# Binding a strand edge on a haloacid dehalogenase

This site on a haloacid dehalogenase from Actinopolyspora poses a mixed chemical problem. A strand offers backbone hydrogen bonds, the helices beside it expose valines and a leucine, and charged residues lie close by. A binder must cover the nonpolar surface without stranding polar groups away from water. All structures and binding effects here are computed, not measured, and may be mistaken.

The target sequence: MRTALSALVTDYGGVLDDHGTEQPGARAPLLVRLGELRERGVATALLSNGNSVPPEVADAGVLDVMVLSAEVGTSKPDPAIYHLTAEFLGVSPRNCVFVDDVARNVSAAVRTGMVGVLHRDVASTLDELAVLFE

The starting binder, a 69-residue miniprotein: MSEEEEEYELKRKEKEIRKLIVSLILKSDYAGFENREPNTYIVVDPKTGKELRIRFEVGPKTKIEIEVL

Structure prediction before any mutation:
Amino acid sequence: MRTALSALVTDYGGVLDDHGTEQPGARAPLLVRLGELRERGVATALLSNGNSVPPEVADAGVLDVMVLSAEVGTSKPDPAIYHLTAEFLGVSPRNCVFVDDVARNVSAAVRTGMVGVLHRDVASTLDELAVLFE
Amino acid sequence: MSEEEEEYELKRKEKEIRKLIVSLILKSDYAGFENREPNTYIVVDPKTGKELRIRFEVGPKTKIEIEVL
Repeated sequence: MRTALSALVTDYGGVLDDHGTEQPGARAPLLVRLGELRERGVATALLSNGNSVPPEVADAGVLDVMVLSAEVGTSKPDPAIYHLTAEFLGVSPRNCVFVDDVARNVSAAVRTGMVGVLHRDVASTLDELAVLFE
Repeated sequence: MSEEEEEYELKRKEKEIRKLIVSLILKSDYAGFENREPNTYIVVDPKTGKELRIRFEVGPKTKIEIEVL
């Protein structure tokens, strides 16, 4: 049976940098959740169409894989970058959850077999991740 | 039961139903899904691109509806 979700792939912009209602100076809630899931054995990846990894993410120790479109020569929503990300994580797309605030990027992930989550706000994304991983 | 307790219980039931639906999708041959609307999942057959809509309503009787799109 292949029902276990074992990886979380996420965008940075508009997702990991979304503080919701947290006070200034607190870590972004989704960055905290990413680290918690990783400690539980969930494989974690950043998948960004940007050129660099923000220091707050790179130094947080919460990512197993970082995929930047500029480094790999393809970008969201091209199916190739989702497959490449799953390959770097060592998992099937079917075992991945993908979180992004851009609907077409989420739809593209779904068509490769990933579970898509469209990020609208921190509370709803945390609730969906709880359903998926708990 | 207070309004706060009823609201909490409704959300708990909704979460349980969502977990059940997700587990059924994951055990199926369908791949990938997204929750674009409240209480609604769209799932895709990766071989054909055929989509299903799964909707549910929590109430005195919980109802689940599956529609081929």

Each trial makes replacements in the parent sequence, the best binder so far. Replaced residues belong to the binder, and those they touch belong to the target.

## The helix and the first two strands

Binder Arg18 forms salt bridges with target Asp127 and Glu128 and touches Val131, Leu26 rests on Leu5, and Glu34 lies against Val106 and Val110. If we introduce Arg18Glu, Leu26Ile and Glu34Asp, does predicted binding go down? Yes, sharply, and no reliable complex emerges. Glu18 might be repelled by the target's acids, but the three effects cannot be separated.

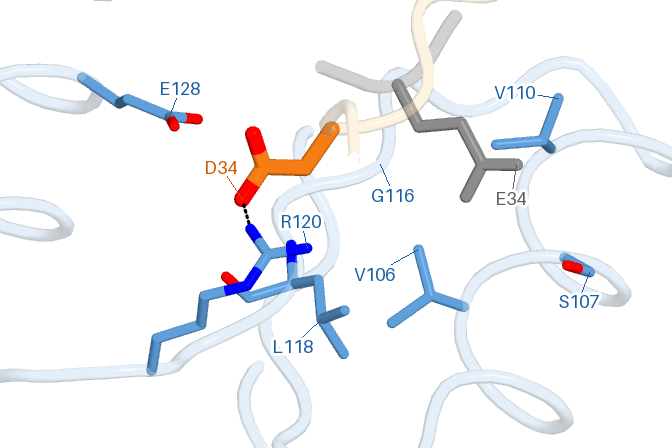
Glu34Asp near target Val106 and Val110, with the old side chain gray, the new one orange and target residues blue. Throughout, dashed lines are the polar contacts of just the one model drawn; a bond that most other predictions lack is treated as absent in the text.

Binder Phe33 contacts target Val115 and Leu132, and its backbone pairs with Gly116. What consequence does Phe33Glu have? Predicted binding becomes much weaker, and the binder's placement is uncertain. In this arrangement, the replacement probably forces a charge into a nonpolar patch.

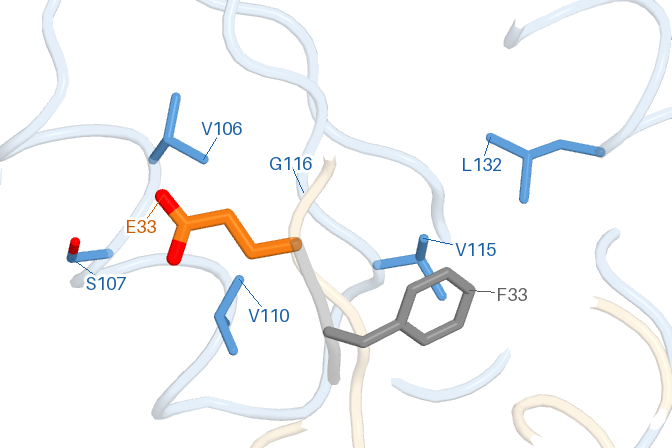
Phe33Glu with target Val115, Gly116 and Leu132.

Binder Tyr41 only grazes target Glu128. What does Tyr41Ile do to predicted affinity? It reduces it, leaving no dependable pose. So faint a contact does not explain the loss; the ring may support the binder's own fold.

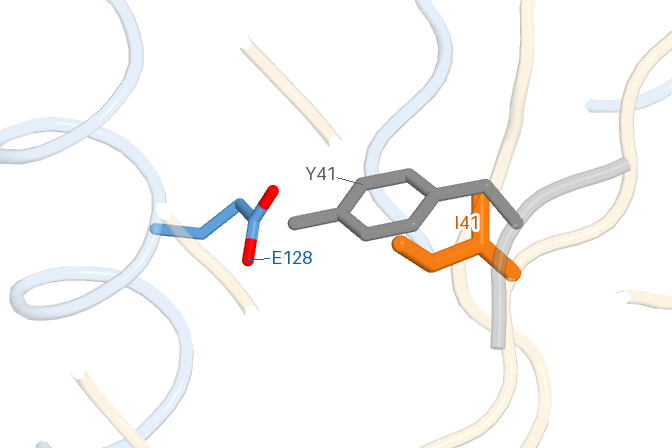
Tyr41Ile beside target Glu128.

Binder Leu26 still touches target Leu5, Glu34 meets Val106 and Val110, and Tyr41 skims Glu128. Is the variant with Leu26Gly, Glu34Met and Tyr41Trp predicted to bind more tightly or more loosely? Far more loosely, with no trustworthy arrangement. Glycine removes a nonpolar side chain and tends to destabilize helices, though any of the three could be responsible.

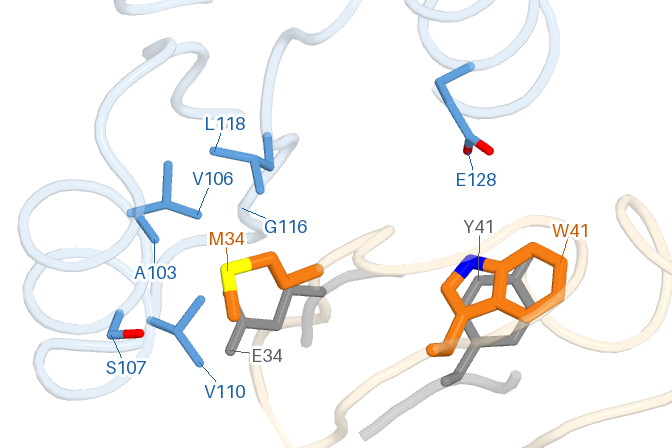
Glu34Met and Tyr41Trp with target Val106, Val110 and Glu128.

## The helix and the loop after the first strand

Binder Lys15 lies against target Val131. True or false: Lys15Phe strengthens predicted binding? True, it improves, and the variant becomes the parent sequence. Phe15 covers both Ala130 and Val131, and binder Lys19 gains a hydrogen bond to the backbone of target Glu134. A ring likely shields this nonpolar helix surface better than a flexible, charged chain.

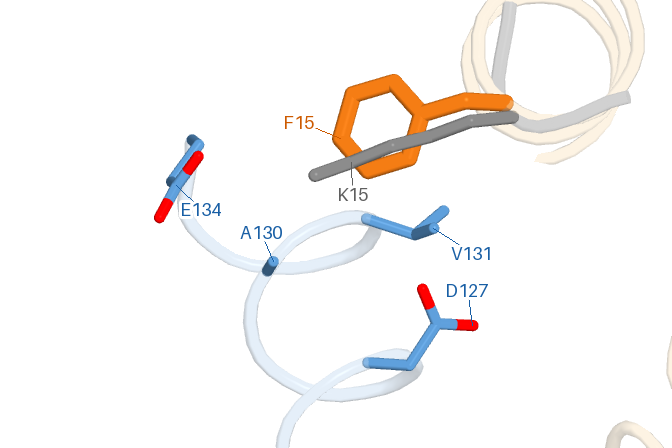
Lys15Phe with target Ala130 and Val131.

Binder Arg18 pairs with target Asp127 and Glu128, Tyr30 brushes Arg94, and Asn35 hydrogen-bonds to Glu128. With Arg18Asp, Tyr30Gln and Asn35Ile, does the binder become less sticky? No, it is predicted to be about equally sticky, and the parent sequence stays. Asp18 keeps only the Val131 contact, Gln30 still brushes Arg94, and Ile35 touches Glu128 and Leu132 while pairing with the Gly116 backbone. Gains may offset losses, or the salt bridges may matter little.

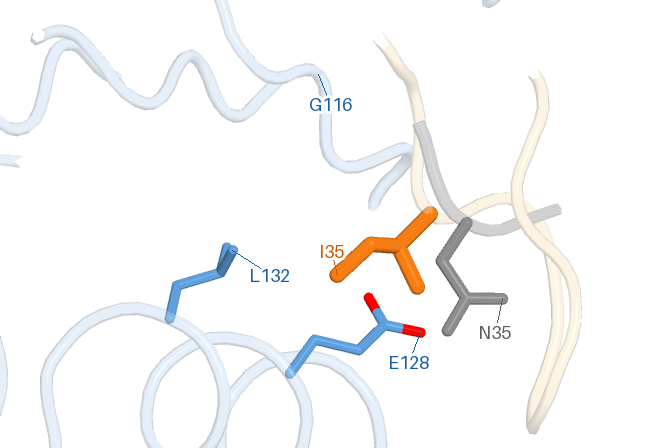
Asn35Ile with target Gly116, Glu128 and Leu132.

Binder Asn35 both touches and hydrogen-bonds to target Glu128. If we introduce Asn35Gly alone, does predicted binding go down? No, it goes up, and the replacement is kept. Gly35 has only faint contact with Gly116 and Glu128. Binder Tyr41 now hydrogen-bonds to Glu128, while binder Arg18 loses its bridge to Asp127. Glycine may give the loop room to settle.

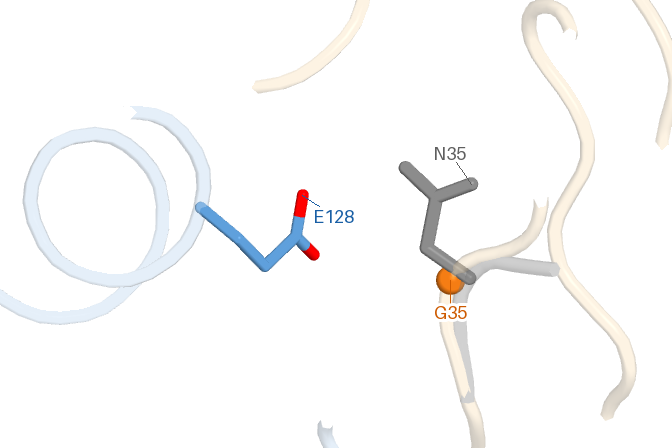
Asn35Gly near target Glu128.

## The end of the helix and the sheet

Binder Leu26 rests on target Leu5, while Ile42 and Ile66 have no lasting target contact. What consequence do Leu26Phe, Ile42Leu and Ile66Val have? Predicted binding becomes much weaker, and no convincing complex forms. The two strand replacements might disturb the binder's internal packing, but neither is tested alone.

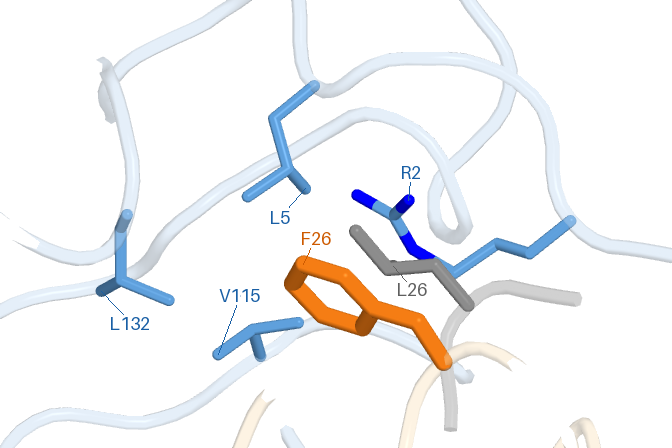
Leu26Phe with target Arg2, Leu5 and Val115.

Binder Leu26 meets target Leu5, Gly32 pairs with the Gly113 backbone, and Glu34 touches Val110 and Gly116. What do Leu26Phe, Gly32Pro and Glu34Leu do to predicted affinity? They raise it, and all three enter the parent sequence.

The binder shifts on the target. Phe26 packs against Arg2, Leu5 and Val115 and bonds to the Arg2 backbone. Pro32 touches Val115 and pairs with Gly116. Leu34 makes backbone bonds to Gly116 and Leu118 and contacts Val117, Glu128 and Leu132, while binder Phe33 leaves Val115. The realigned strand probably fits better, though the credit belongs to the set. Phe26 also appeared in the preceding trial, so context evidently matters.

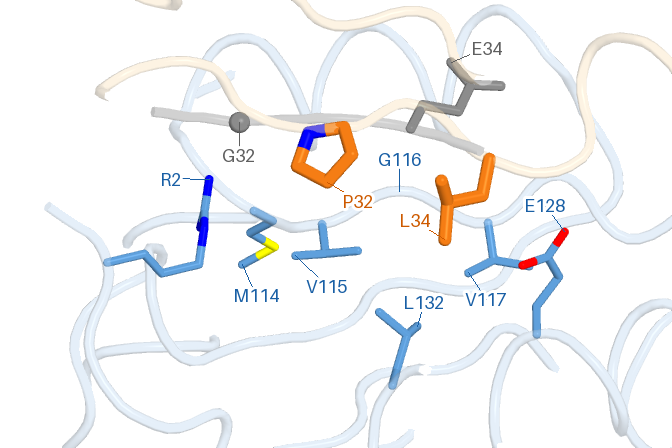
Glu34Leu and Gly32Pro with target Val115, Gly116, Val117 and Leu132.

Binder Phe26 covers target Arg2, Leu5 and Val115, Lys27 grazes Met1, and Leu34 reaches Val117, Glu128 and Leu132. Is the variant with Phe26Ile, Lys27Tyr and Leu34Ala predicted to bind more tightly or more loosely? Much more loosely. Ile26 keeps its neighbors but loses the backbone bond, and Tyr27 rests on Met1. Ala34 retains its backbone pairing but no longer reaches Val117 or Leu132, so lost nonpolar packing is a plausible cause.

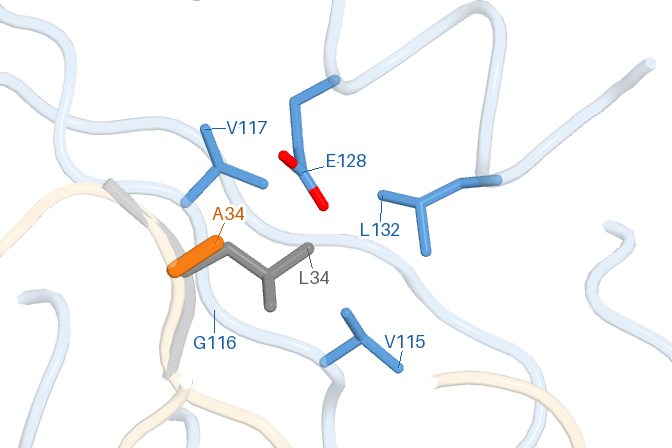
Leu34Ala with target Val117, Glu128 and Leu132.

## The loops and the strand edge

Binder Lys47 sits in a loop without persistent target contact. True or false: Lys47Glu strengthens predicted binding? False; it is essentially unchanged, and the parent sequence stands. Glu47 also stays clear of the target, which probably makes its charge unimportant.

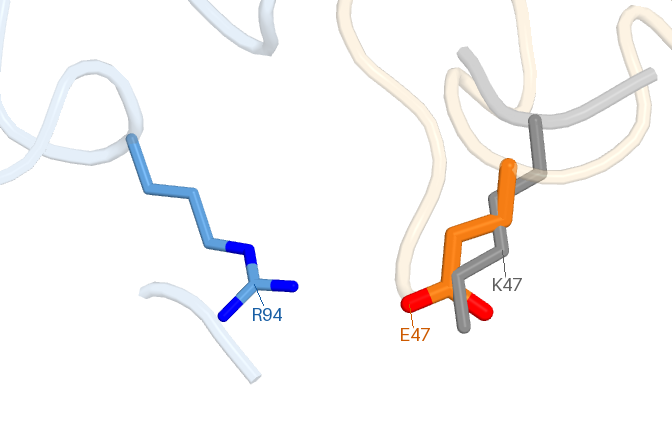
Lys47Glu with target Arg94.

Binder Lys27 skims target Met1, Leu34 sits against Val117, Glu128 and Leu132, and the Arg36 backbone bonds to Arg120. With Lys27Pro, Leu34Lys and Arg36Lys, does the binder become less sticky? Yes, far less in the prediction, with no reliable placement. Proline can distort a helix and lysine would bring charge to a largely nonpolar spot; either could contribute.

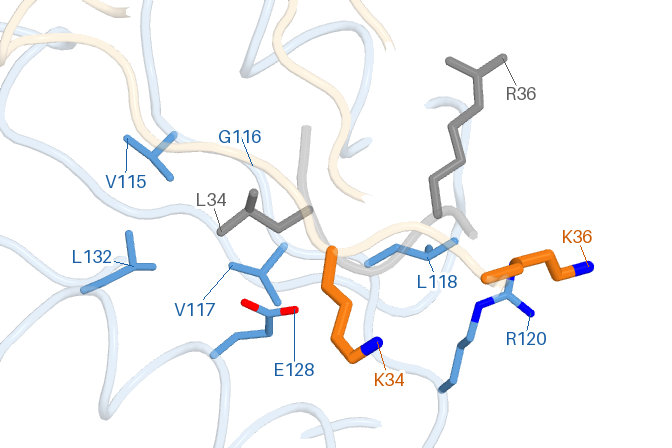
Leu34Lys and Arg36Lys, laid onto the earlier design's pose, with target Val117, Arg120 and Leu132.

The backbone of binder Gly35 hydrogen-bonds to target Arg120. If we introduce Gly35Tyr, does predicted binding go down? Yes, it drops steeply. Tyr35 lies against Glu128 and pairs with Gly116, while binder Leu34 loses its own bond to Gly116. The bulky residue seems to push the strand out of its alignment.

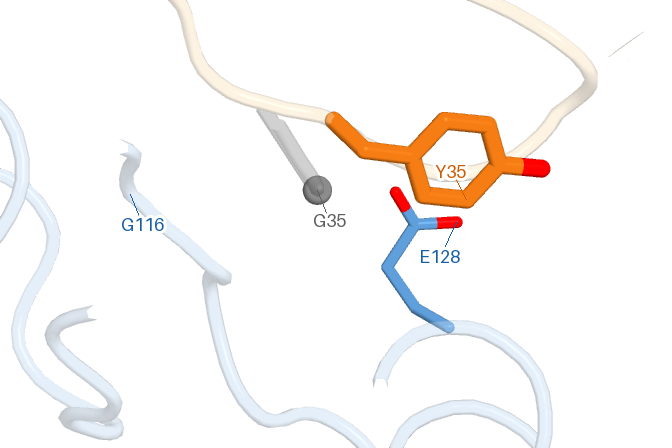
Gly35Tyr with target Gly116 and Glu128, the old binder laid onto the new pose.

Binder Phe26 covers target Arg2, Leu5 and Val115, Ala31 touches Val110 and Gly113, and Leu34 meets Val117, Glu128 and Leu132. What consequence do Phe26Tyr, Ala31Gly and Leu34Gly have? Predicted binding becomes far weaker, and the pose is unresolved. Two glycines strip away packing and may loosen the strand, while the added hydroxyl's effect is unknown.

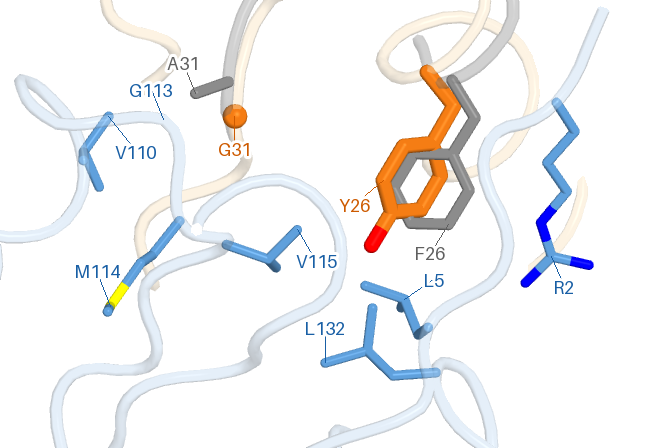
Phe26Tyr and Ala31Gly with target Leu5, Val110, Gly113 and Val115.

## The flanks of the strand and the binder's helix

Binder Arg18 pairs with target Glu128 and touches Val131, Asp29 grazes Met1 and Arg94, and Phe33 now lies on Val106, Ser107 and Val110. What do Arg18Lys, Asp29Glu and Phe33Glu do to predicted affinity? They raise it, and all three are carried forward.

Lys18 keeps only the Val131 contact, and the longer Glu29 forms a salt bridge with Arg94. Glu33 rests on Val106 and Val110 and hydrogen-bonds to Ser107. Phe33Glu alone was predicted to harm the starting binder, but the shift has since given this position a polar partner, which may be why it now accommodates the acid. No single replacement can claim the gain.

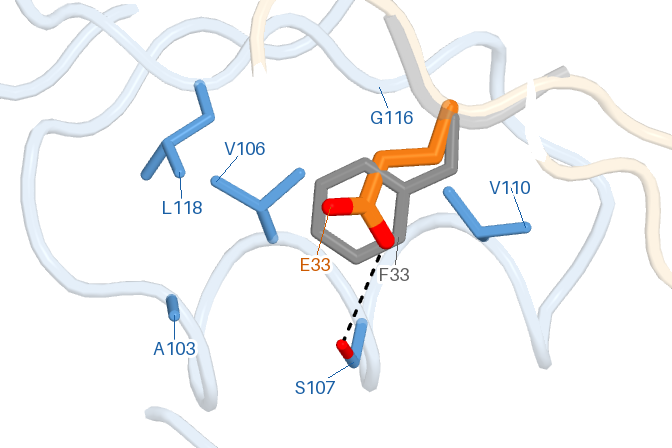
Phe33Glu with target Val106, Ser107 and Val110.

Binder Ala31 nestles against target Val110 and Gly113. Is the Ala31Ser variant predicted to bind more tightly or more loosely? More loosely. Ser31 adds a hydrogen bond to the Gly113 backbone but loses Val110, suggesting that the nonpolar contact is worth more.

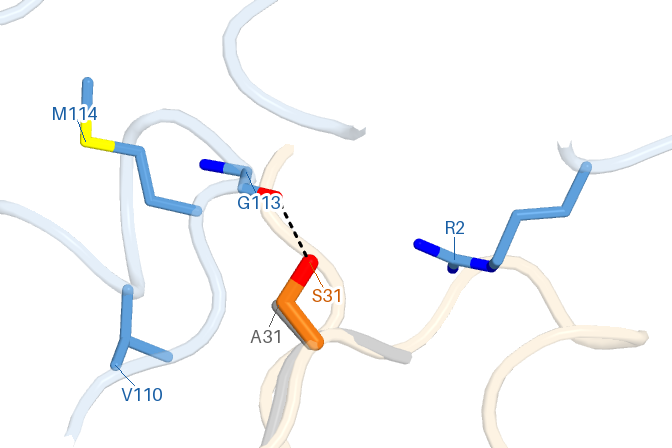
Ala31Ser with target Val110 and Gly113.

Binder Ser23, Ile25 and Phe56 make no sustained target contact. True or false: Ser23Ala, Ile25Leu and Phe56Tyr strengthen predicted binding? False; it gets much weaker, and the parent sequence stays. Of the three, only Leu25 grazes the target, at Arg2. Binder Lys18 and Lys19 gain salt bridges, but binder Phe26 loses target Val115 and Leu34 loses Leu132. Altered packing within the binder may displace these side chains.

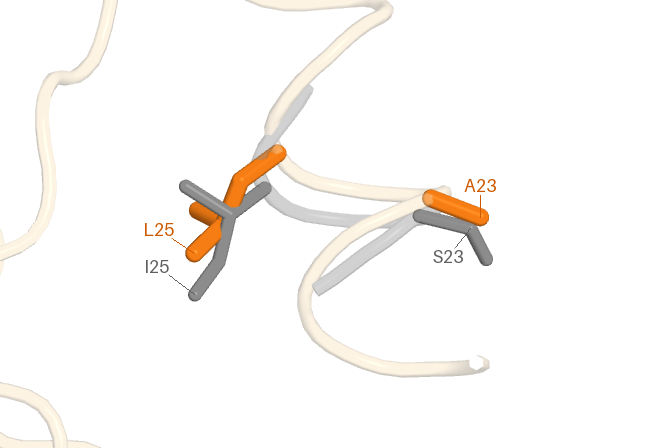
Ile25Leu and Ser23Ala, with no target residue close enough to be drawn.

## What this target wants

The best design carries Lys15Phe, Arg18Lys, Leu26Phe, Asp29Glu, Gly32Pro, Phe33Glu, Glu34Leu and Asn35Gly, and is predicted to bind far better than the start.

Its sequence: MSEEEEEYELKRKEFEIKKLIVSLIFKSEYAPELGREPNTYIVVDPKTGKELRIRFEVGPKTKIEIEVL

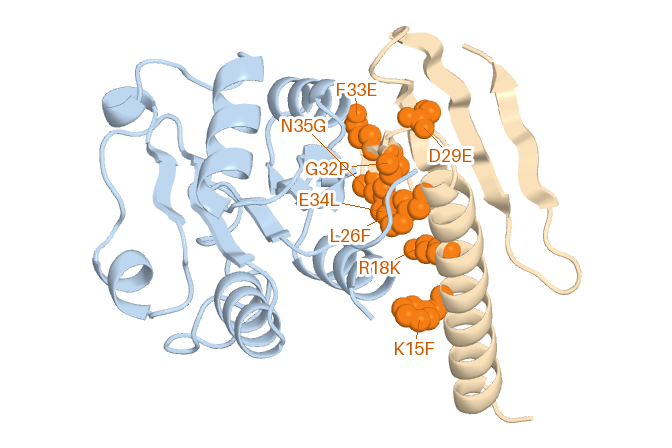
The final complex, with the target pale blue, the binder pale orange and side chains that differ from the start as orange spheres.

The predictions favor a binder strand paired with target Gly116 and Leu118, with Pro32 against target Val115 and Leu34 against Leu132. Around it, they favor aromatic rings at binder position 15, over target Ala130 and Val131, and at 26, over Leu5 and Val115. Binder position 31 suits a small nonpolar side chain, and 35 suits glycine. Acids at binder positions 29 and 33 fit when they can reach target Arg94 and Ser107. Only the choices at 15, 31 and 35 are supported by single replacements; the others arrived in groups.

The predictions argue against a charge facing target Val115 and Leu132, serine at binder position 31, tyrosine at 35 and, less certainly, a small or charged residue at 34. They also caution against changing residues that may support the binder's fold, such as Tyr41, or trading nonpolar packing for extra salt bridges.